# Fitting a nanobody to the strand of a fish chemokine domain

An exposed β-strand poses an awkward chemical problem. Its backbone offers hydrogen bonds, but water already satisfies them, and any polar side chains nearby must also shed water to admit a partner. A binder has to repay that cost with complementary shape and chemistry.

Here the strand belongs to a chemokine interleukin-8-like domain-containing protein from Oryzias latipes, and the binder is a 123-residue nanobody. All structures are computer models, and all binding effects are predicted from them rather than measured.

Target sequence: MFKNRDFLLLSVTFFLILLCKRHWNCCKTATRIDLSAEVTGNTYKVQHTKHKCVNAIKFKTRDGQTLCAHPDEQWVKNCRFH

Starting binder: DVQLVESGGGLVQPGGSLRLSCAASGFTSNDYTLGWFRQAPGKEREFIGAILSSDDSEFYAVSEWGRFTISRDNSKNTLYLQMNSLRPEDTAVYYCAASSYEDTDSAADYDYWGQGTLVTVSS

A model of the two together, with the target as the first chain:
């Protein structure tokens, strides 16, 4: 049988893991490779540099994943502003 | 009681800039998406872009005139739309809106709307 202290420690650990997952969902890198053929949808997301997250343009891809693209690339600008 | 009030519209010459404001109040959580739409005469409402209130990430419609930037002030009570290099085709009523859905560009998903502010771009 768990003591109250042990249950509290497990609960705090679970909460901290959830917070880490939330921060982990950002782009840590951004590709310069032209992947415009994989881009789909009518919107894009802008991620600014913060902590481990890099400055990136986030597109949805045909397979439903998120593409982290470097903002300075011309193909990225073409996908944003066509 | 969510309330959205736009301001800053007016007459501006082609090539000019304008900054629209949206005073937002009455939100009970950080789950709302705050967005900008516009409606030109005789046209459907068009999504411009939005900010997710929980993490301040921005998303924008893909468009031929990506001259618009969305931001919020430090209090997160005011949403802004910075419009640069304005053209006559940007003439429209601009609306601030809020949705409980994340990352939506559909007007049907926005539950709360401001009254709109008119922007006229003309010589």
């Amino acid at each position: 049988m768990f003591k109250n202290r042990d249950f509290l420690l497990l609960s705090v650990t679970f909460f901290l893991i959830l917070l880490c997952k939330r921060h982990w969902n950002c782009c840590k890198t951004a590709t310069r490779i032209d992947l415009s053929a994989e881009v789909t949808g009518n919107t894009y997301k802008v991620q600014h540099t913060k902590h481990k997250c890099v400055n990136a343009i986030k597109f949805k891809t045909r397979d439903g994943q998120t593409l982290c693209a470097h903002p300075d690339e011309q193909w990225v600008k073409n996908c944003r502003f066509h | 009681d969510v309330q959205l009030v736009e301001s800053g519209g007016g007459l501006v010459q082609p090539g000019g800039s304008l900054r629209l404001s949206c005073a937002a109040s009455g939100f009970t959580s950080n789950d709302y998406t705050l967005g900008w739409f516009r409606q030109a005469p005789g046209k459907e409402r068009e999504f411009i872009g939005a900010i997710l209130s929980s993490d301040d990430s921005e998303f924008y419609a893909v468009s031929e005139w990506g001259r618009f930037t969305i931001s919020r002030d430090n209090s997160k009570n005011t949403l802004y739309l910075q419009m640069n290099s304005l053209r006559p085709e940007d003439t429209a009523v601009y609306y601030c809106a809020a949705s409980s859905y994340e990352d939506t560009d559909s007007a049907a998903d926005y539950d709360y709307w401001g009254q709109g502010t008119l922007v006229t771009v003309s010589s």

Numbering runs sequentially along each chain, without an antibody scheme. At the start, binder residues Glu58, Tyr60 and Val62 pair their backbones with target residues Val46, Tyr44 and Asn42, respectively. Binder Ser63 bonds to the backbone of target Arg80, and binder Asp103 forms a salt bridge with target Lys45. Each variant is made from, and compared with, the best design so far.

## 1. Glu58→Asn

Besides pairing with target Val46, Glu58 in the binder's CDR2 rests against target His48 and hydrogen-bonds to it. Given asparagine here, the model expects diminished binding. The variant has no reliable pose, so contacts cannot explain the result, though asparagine lacks both glutamate's reach and its charge. Glu58 stays.

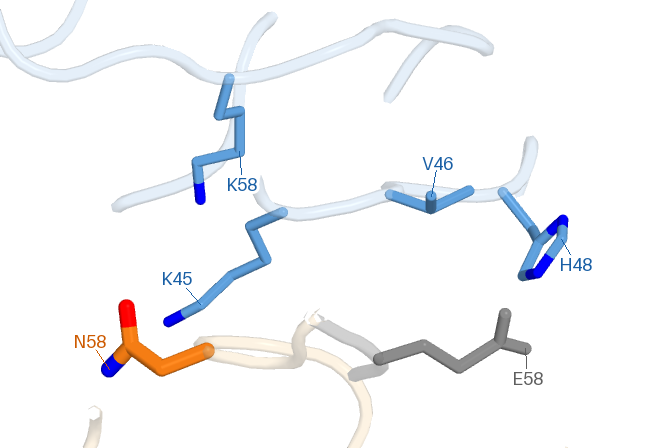
Glu58→Asn laid onto the earlier pose, with the old side chain in gray, the new one in orange, and target Lys45, Val46, His48 and Lys58 in blue. Here and below, any dashes link polar atoms that lie close in one sampled model; the description keeps to bonds found in a majority of the models.

## 2. Ser99→Thr

Ser99, in the binder's CDR3, has no lasting contact with the target. With threonine in place, the nanobody is predicted to bind better, and the mutation is carried forward. Thr99 makes no consistent contact either, but binder Leu52 now leans on target Lys45. The branched side chain may help shape the loops from within.

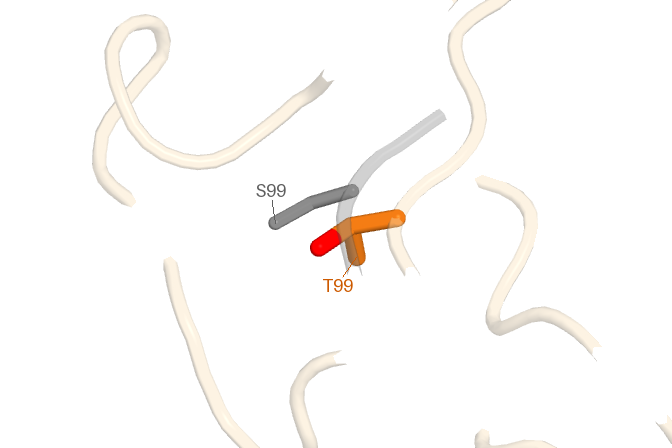
Ser99→Thr, with no target residue close enough to draw.

## 3. Glu58→Asn alongside Thr99

In the Thr99 design, binder Glu58 still bonds to target His48 and the Val46 backbone. The asparagine variant looks, in the model, like a far worse binder than the best design so far. Again no trustworthy pose emerges to show why, and glutamate is retained.

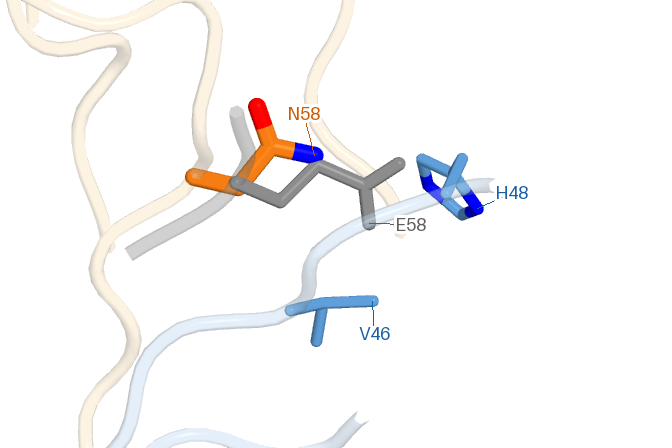
Glu58→Asn beside target Val46 and His48.

## 4. Ser57→Asp

Ser57, in the binder's CDR2, only grazes target Lys45 and Val46. Predicted affinity improves greatly with aspartate, making this the best design so far.

Asp57 lies against target Val46 and Gln47, hydrogen-bonds to the His48 backbone and forms a salt bridge with Lys50. Binder Asp55 also gains a backbone hydrogen bond to that lysine. The likely reason for the gain is that a compact carboxylate complements nearby positive charge in a way that serine's neutral hydroxyl cannot.

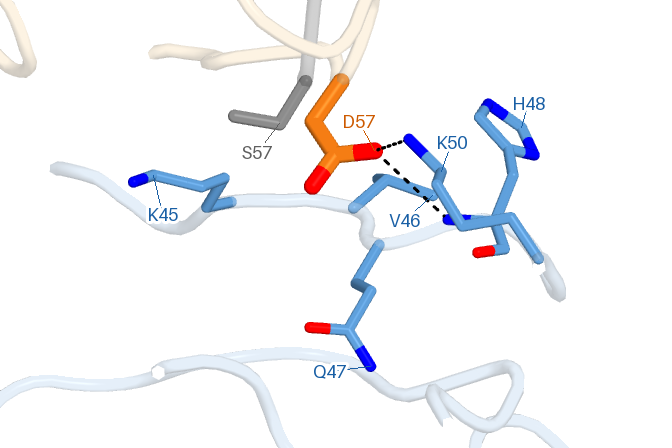
Ser57→Asp among target Lys45, Val46, Gln47, His48 and Lys50.

## 5. Thr33→Asn

Thr33 sits in the binder's CDR1 without steadily engaging the target. The model suggests that asparagine leaves affinity about where it was, so Thr33 stays. Asn33 is similarly detached. Binder Glu58 settles against target His48 while binder Asp57 loses its bond to the His48 backbone, apparently with little net effect.

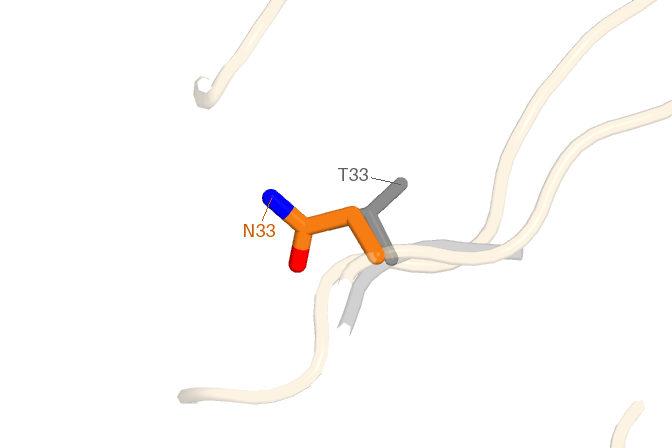
Thr33→Asn, with no target residue within drawing range.

## 6. Asp57→Trp

Binder Asp57 touches target Val46 and Gln47, bonds to the His48 backbone and pairs with Lys50. The predicted effect of tryptophan is a large reduction in binding. Trp57 contacts target Cys26 and Gln47, but the salt bridge and hydrogen bond disappear, as does binder Asp55's bond to target Lys50. Aromatic bulk seems a poor substitute for these polar interactions, and Asp57 is kept.

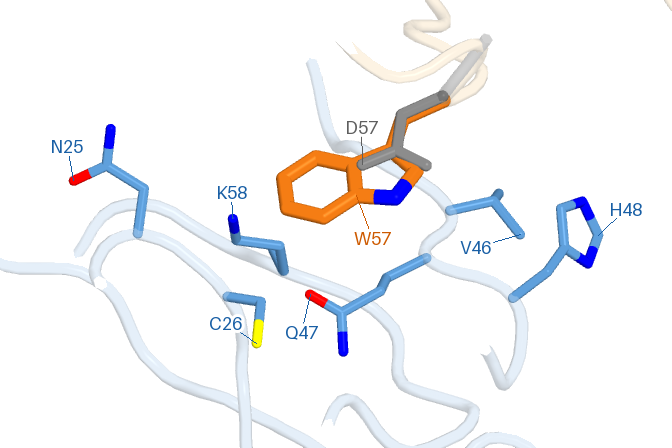
Asp57→Trp near target Asn25, Cys26, Val46, Gln47, His48 and Lys58, with the old binder laid onto the new pose.

## 7. Glu58→Asp

This mutation keeps the charge of binder Glu58, the partner of target Val46 and His48, but removes a methylene. Given the shorter acid, the model expects greatly diminished binding, so Glu58 stays.

Asp58 still hydrogen-bonds to the same partners, yet neighboring Asp57 loses its bond to the target's His48 backbone and its salt bridge with Lys50. Perhaps the shorter side chain reaches His48 only by pulling the loop out of position.

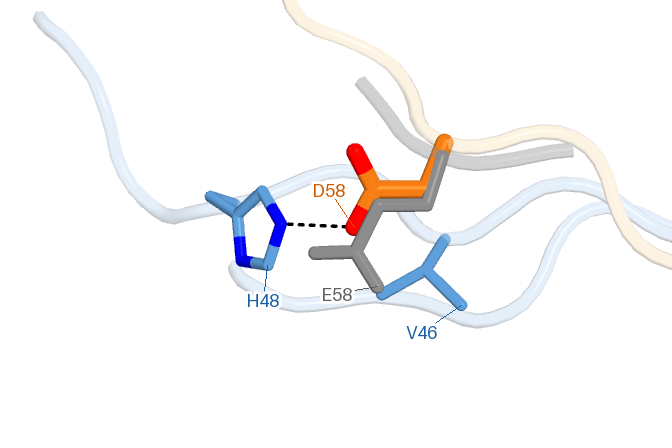
Glu58→Asp next to target Val46 and His48.

## 8. Asp56→Thr

Asp56, in the binder's CDR2, just brushes target His48. With threonine in place, the nanobody is expected to bind about as well, and the mutation is not adopted. Thr56 skims target His48 and Lys50, while backbone hydrogen bonds from binder Asp55 to target Lys50 and from binder Ser63 to target His82 drop out. Evidently not every acid in this loop matters equally.

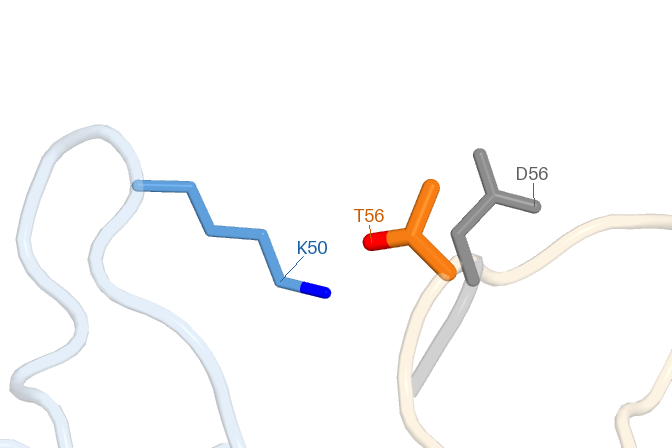
Asp56→Thr near target Lys50.

## 9. Phe59→Tyr

Phe59, in the binder's CDR2, lies across target Thr43 and Lys45. The modelled tyrosine variant looks like neither a better nor a worse binder, so Phe59 remains. Tyr59 keeps only the Lys45 contact, and the same Asp55 and Ser63 bonds lapse as in the previous variant. Binder Phe47 meets target Thr43 instead, which may compensate.

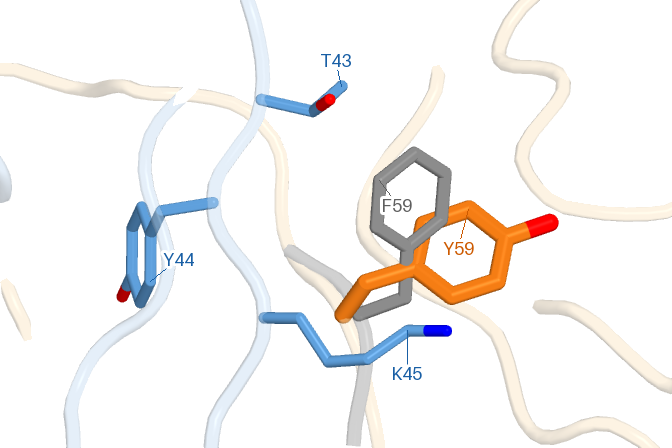
Phe59→Tyr alongside target Thr43, Tyr44 and Lys45.

## 10. Ser53→Pro

Ser53, in the binder's CDR2, has no regular partner on the target. Predicted affinity declines steeply with proline, and serine stays. Pro53 has no partner either, and the loss of binder Ser63's bond to target His82 explains little, since neutral variants lose it too. Proline restricts backbone angles and lacks an amide hydrogen, so it may distort the loop leading into the interface.

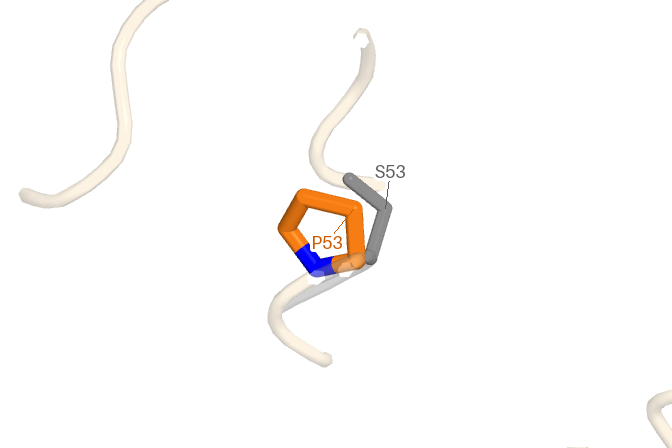
Ser53→Pro, with no target residue near enough to show.

## 11. Asp105→Arg

Asp105, in the binder's CDR3, rests on target Thr43. The model suggests that arginine leaves affinity lower than before, so aspartate is kept.

Arg105 retains that contact, lies against target Asn42 and hydrogen-bonds to it, including its backbone. Binder Glu58 gains packing too, but binder Asp57 and Ser63 lose their bonds to target His48 and His82. Added contacts need not help: a positive charge may be costly near this lysine-bearing strand.

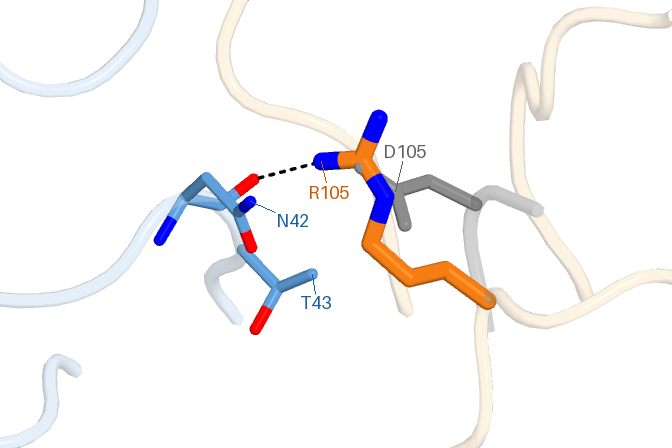
Asp105→Arg beside target Asn42 and Thr43.

## 12. Phe59→Thr

This mutation removes the binder ring that covers target Thr43 and Lys45. Its computed effect on binding is roughly neutral, and Phe59 stays. Thr59 makes only glancing contact with target Thr43, Tyr44 and Lys45, while binder Phe47 picks up Thr43 and binder Glu58 leans on target His48. The ring appears dispensable, perhaps because Phe47 can fill in.

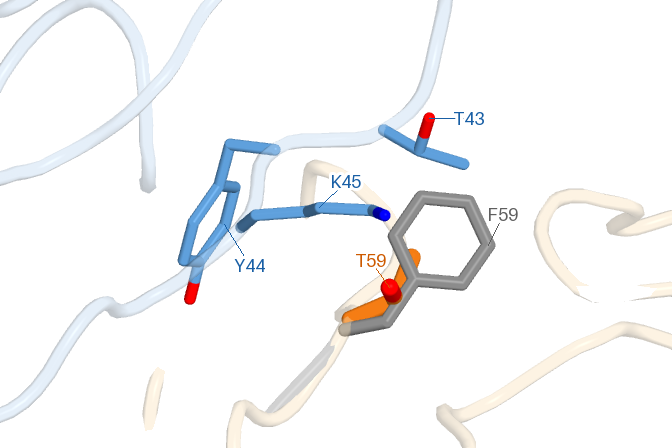
Phe59→Thr alongside target Thr43, Tyr44 and Lys45.

## 13. Glu58→Met

Binder Glu58, bonded to target Val46 and His48, is exchanged for an uncharged residue of similar length. Given methionine, the model expects much weaker binding, so glutamate remains.

Met58 keeps the backbone pairing and nestles against Val46 and His48, but loses the hydrogen bond to the histidine. Binder Asp57 also loses its His48 bond, though it gains a salt bridge with target Lys58. Taken with asparagine and aspartate, this suggests that the position needs length and a carboxylate together.

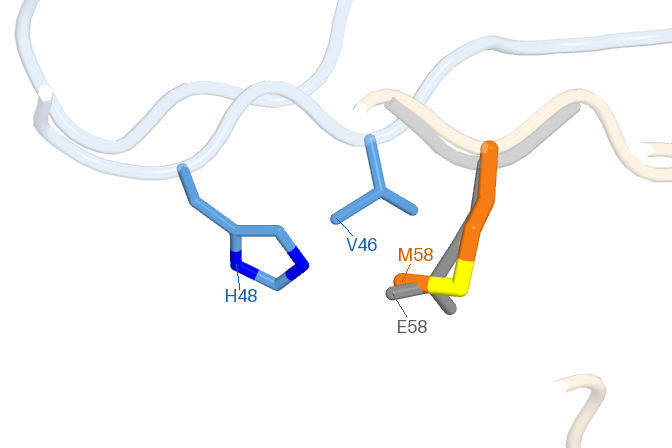
Glu58→Met next to target Val46 and His48.

## 14. Leu52→Phe

Leu52, in the binder's CDR2, makes only faint contact with target Lys45. With phenylalanine in place, the nanobody is predicted to bind better, and this becomes the best design so far.

Phe52 itself has no persistent target contact. Binder Asp57 now forms its salt bridge with target Lys58, and binder Glu58 presses on target His48, while the bonds from Asp57 to His48 and from binder Ser63 to target His82 are lost. The ring may act indirectly by adjusting CDR2, though the contacts do not settle this.

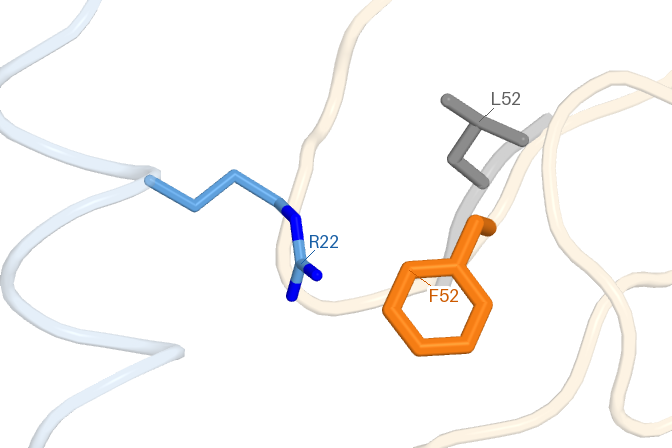
Leu52→Phe near target Arg22, with the old binder laid onto the new pose.

## 15. Asp57→Lys

Binder Asp57 now lies along target Lys45, Val46 and Gln47 and pairs with Lys58. In the model, the lysine variant looks like a far worse binder, and it is set aside. It cannot be placed with confidence, but repulsion from the target's lysines is a plausible cause.

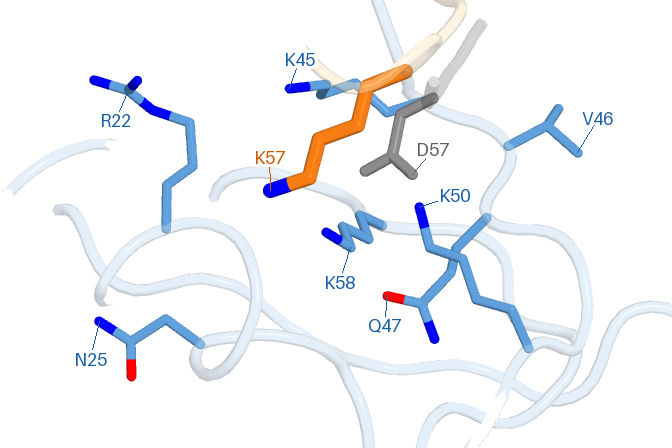
Asp57→Lys laid onto the earlier pose, among target residues including Arg22, Lys45, Lys50 and Lys58.

## 16. Asp57→Thr

Here a small, neutral residue replaces the binder acid that meets target Lys45, Val46, Gln47 and Lys58. Predicted affinity falls sharply, so Asp57 stays. Thr57 keeps only the Lys45 contact, and binder Phe52 gains packing on that lysine as binder Asp103 loses it. As with serine, a hydroxyl seems unable to stand in for negative charge.

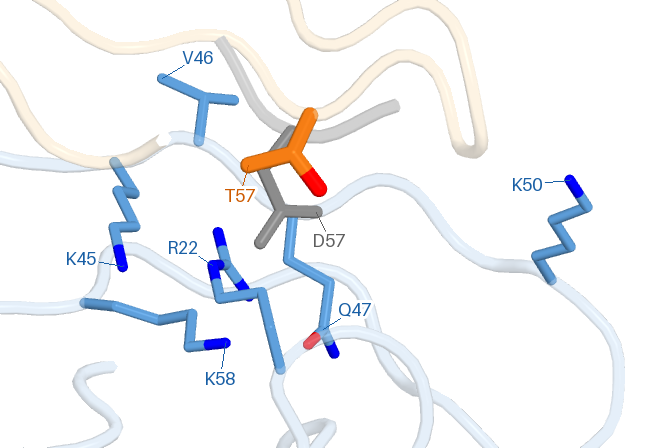
Asp57→Thr among target Arg22, Lys45, Val46, Gln47, Lys50 and Lys58.

## What this target wants from a binder

The best design overall carries Leu52→Phe/Ser57→Asp/Ser99→Thr. It is predicted to bind far better than the start, with a confidently modelled interface.

Final binder: DVQLVESGGGLVQPGGSLRLSCAASGFTSNDYTLGWFRQAPGKEREFIGAIFSSDDDEFYAVSEWGRFTISRDNSKNTLYLQMNSLRPEDTAVYYCAATSYEDTDSAADYDYWGQGTLVTVSS

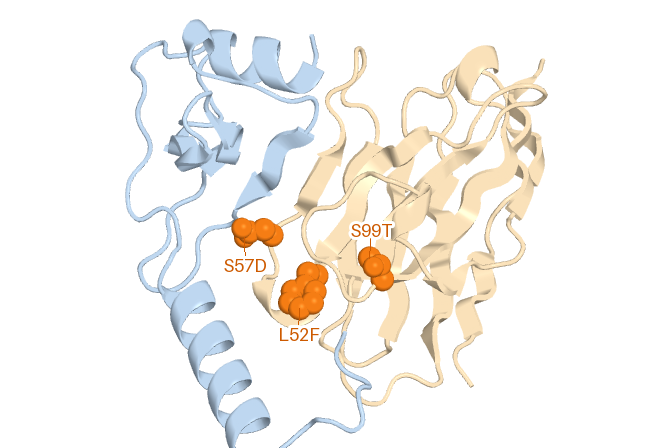
The final complex, with the target in pale blue, the binder in pale orange and the side chains that differ from the start as orange spheres.

The predictions favor a binder that pairs backbones with the target and places acids precisely beside that seam. Binder Glu58, Tyr60, Val62 and Ser63 supply the backbone bonds, with Tyr60 and Val62 adding nonpolar packing, while binder Asp55 and Asp103 form salt bridges with target Lys45. Of these positions, only 58 was varied.

The clearest preferences are for aspartate at binder position 57, within reach of target Lys50 or Lys58, and glutamate at binder position 58, bonding to target His48. Phenylalanine at binder position 52 and threonine at 99 are also favored, probably as support for the loops. Positions 33, 56 and 59 tolerate the substitutions tried.

The predictions argue against neutral or positive replacements for binder Asp57, a shorter or uncharged residue at 58, proline at 53 and arginine at 105.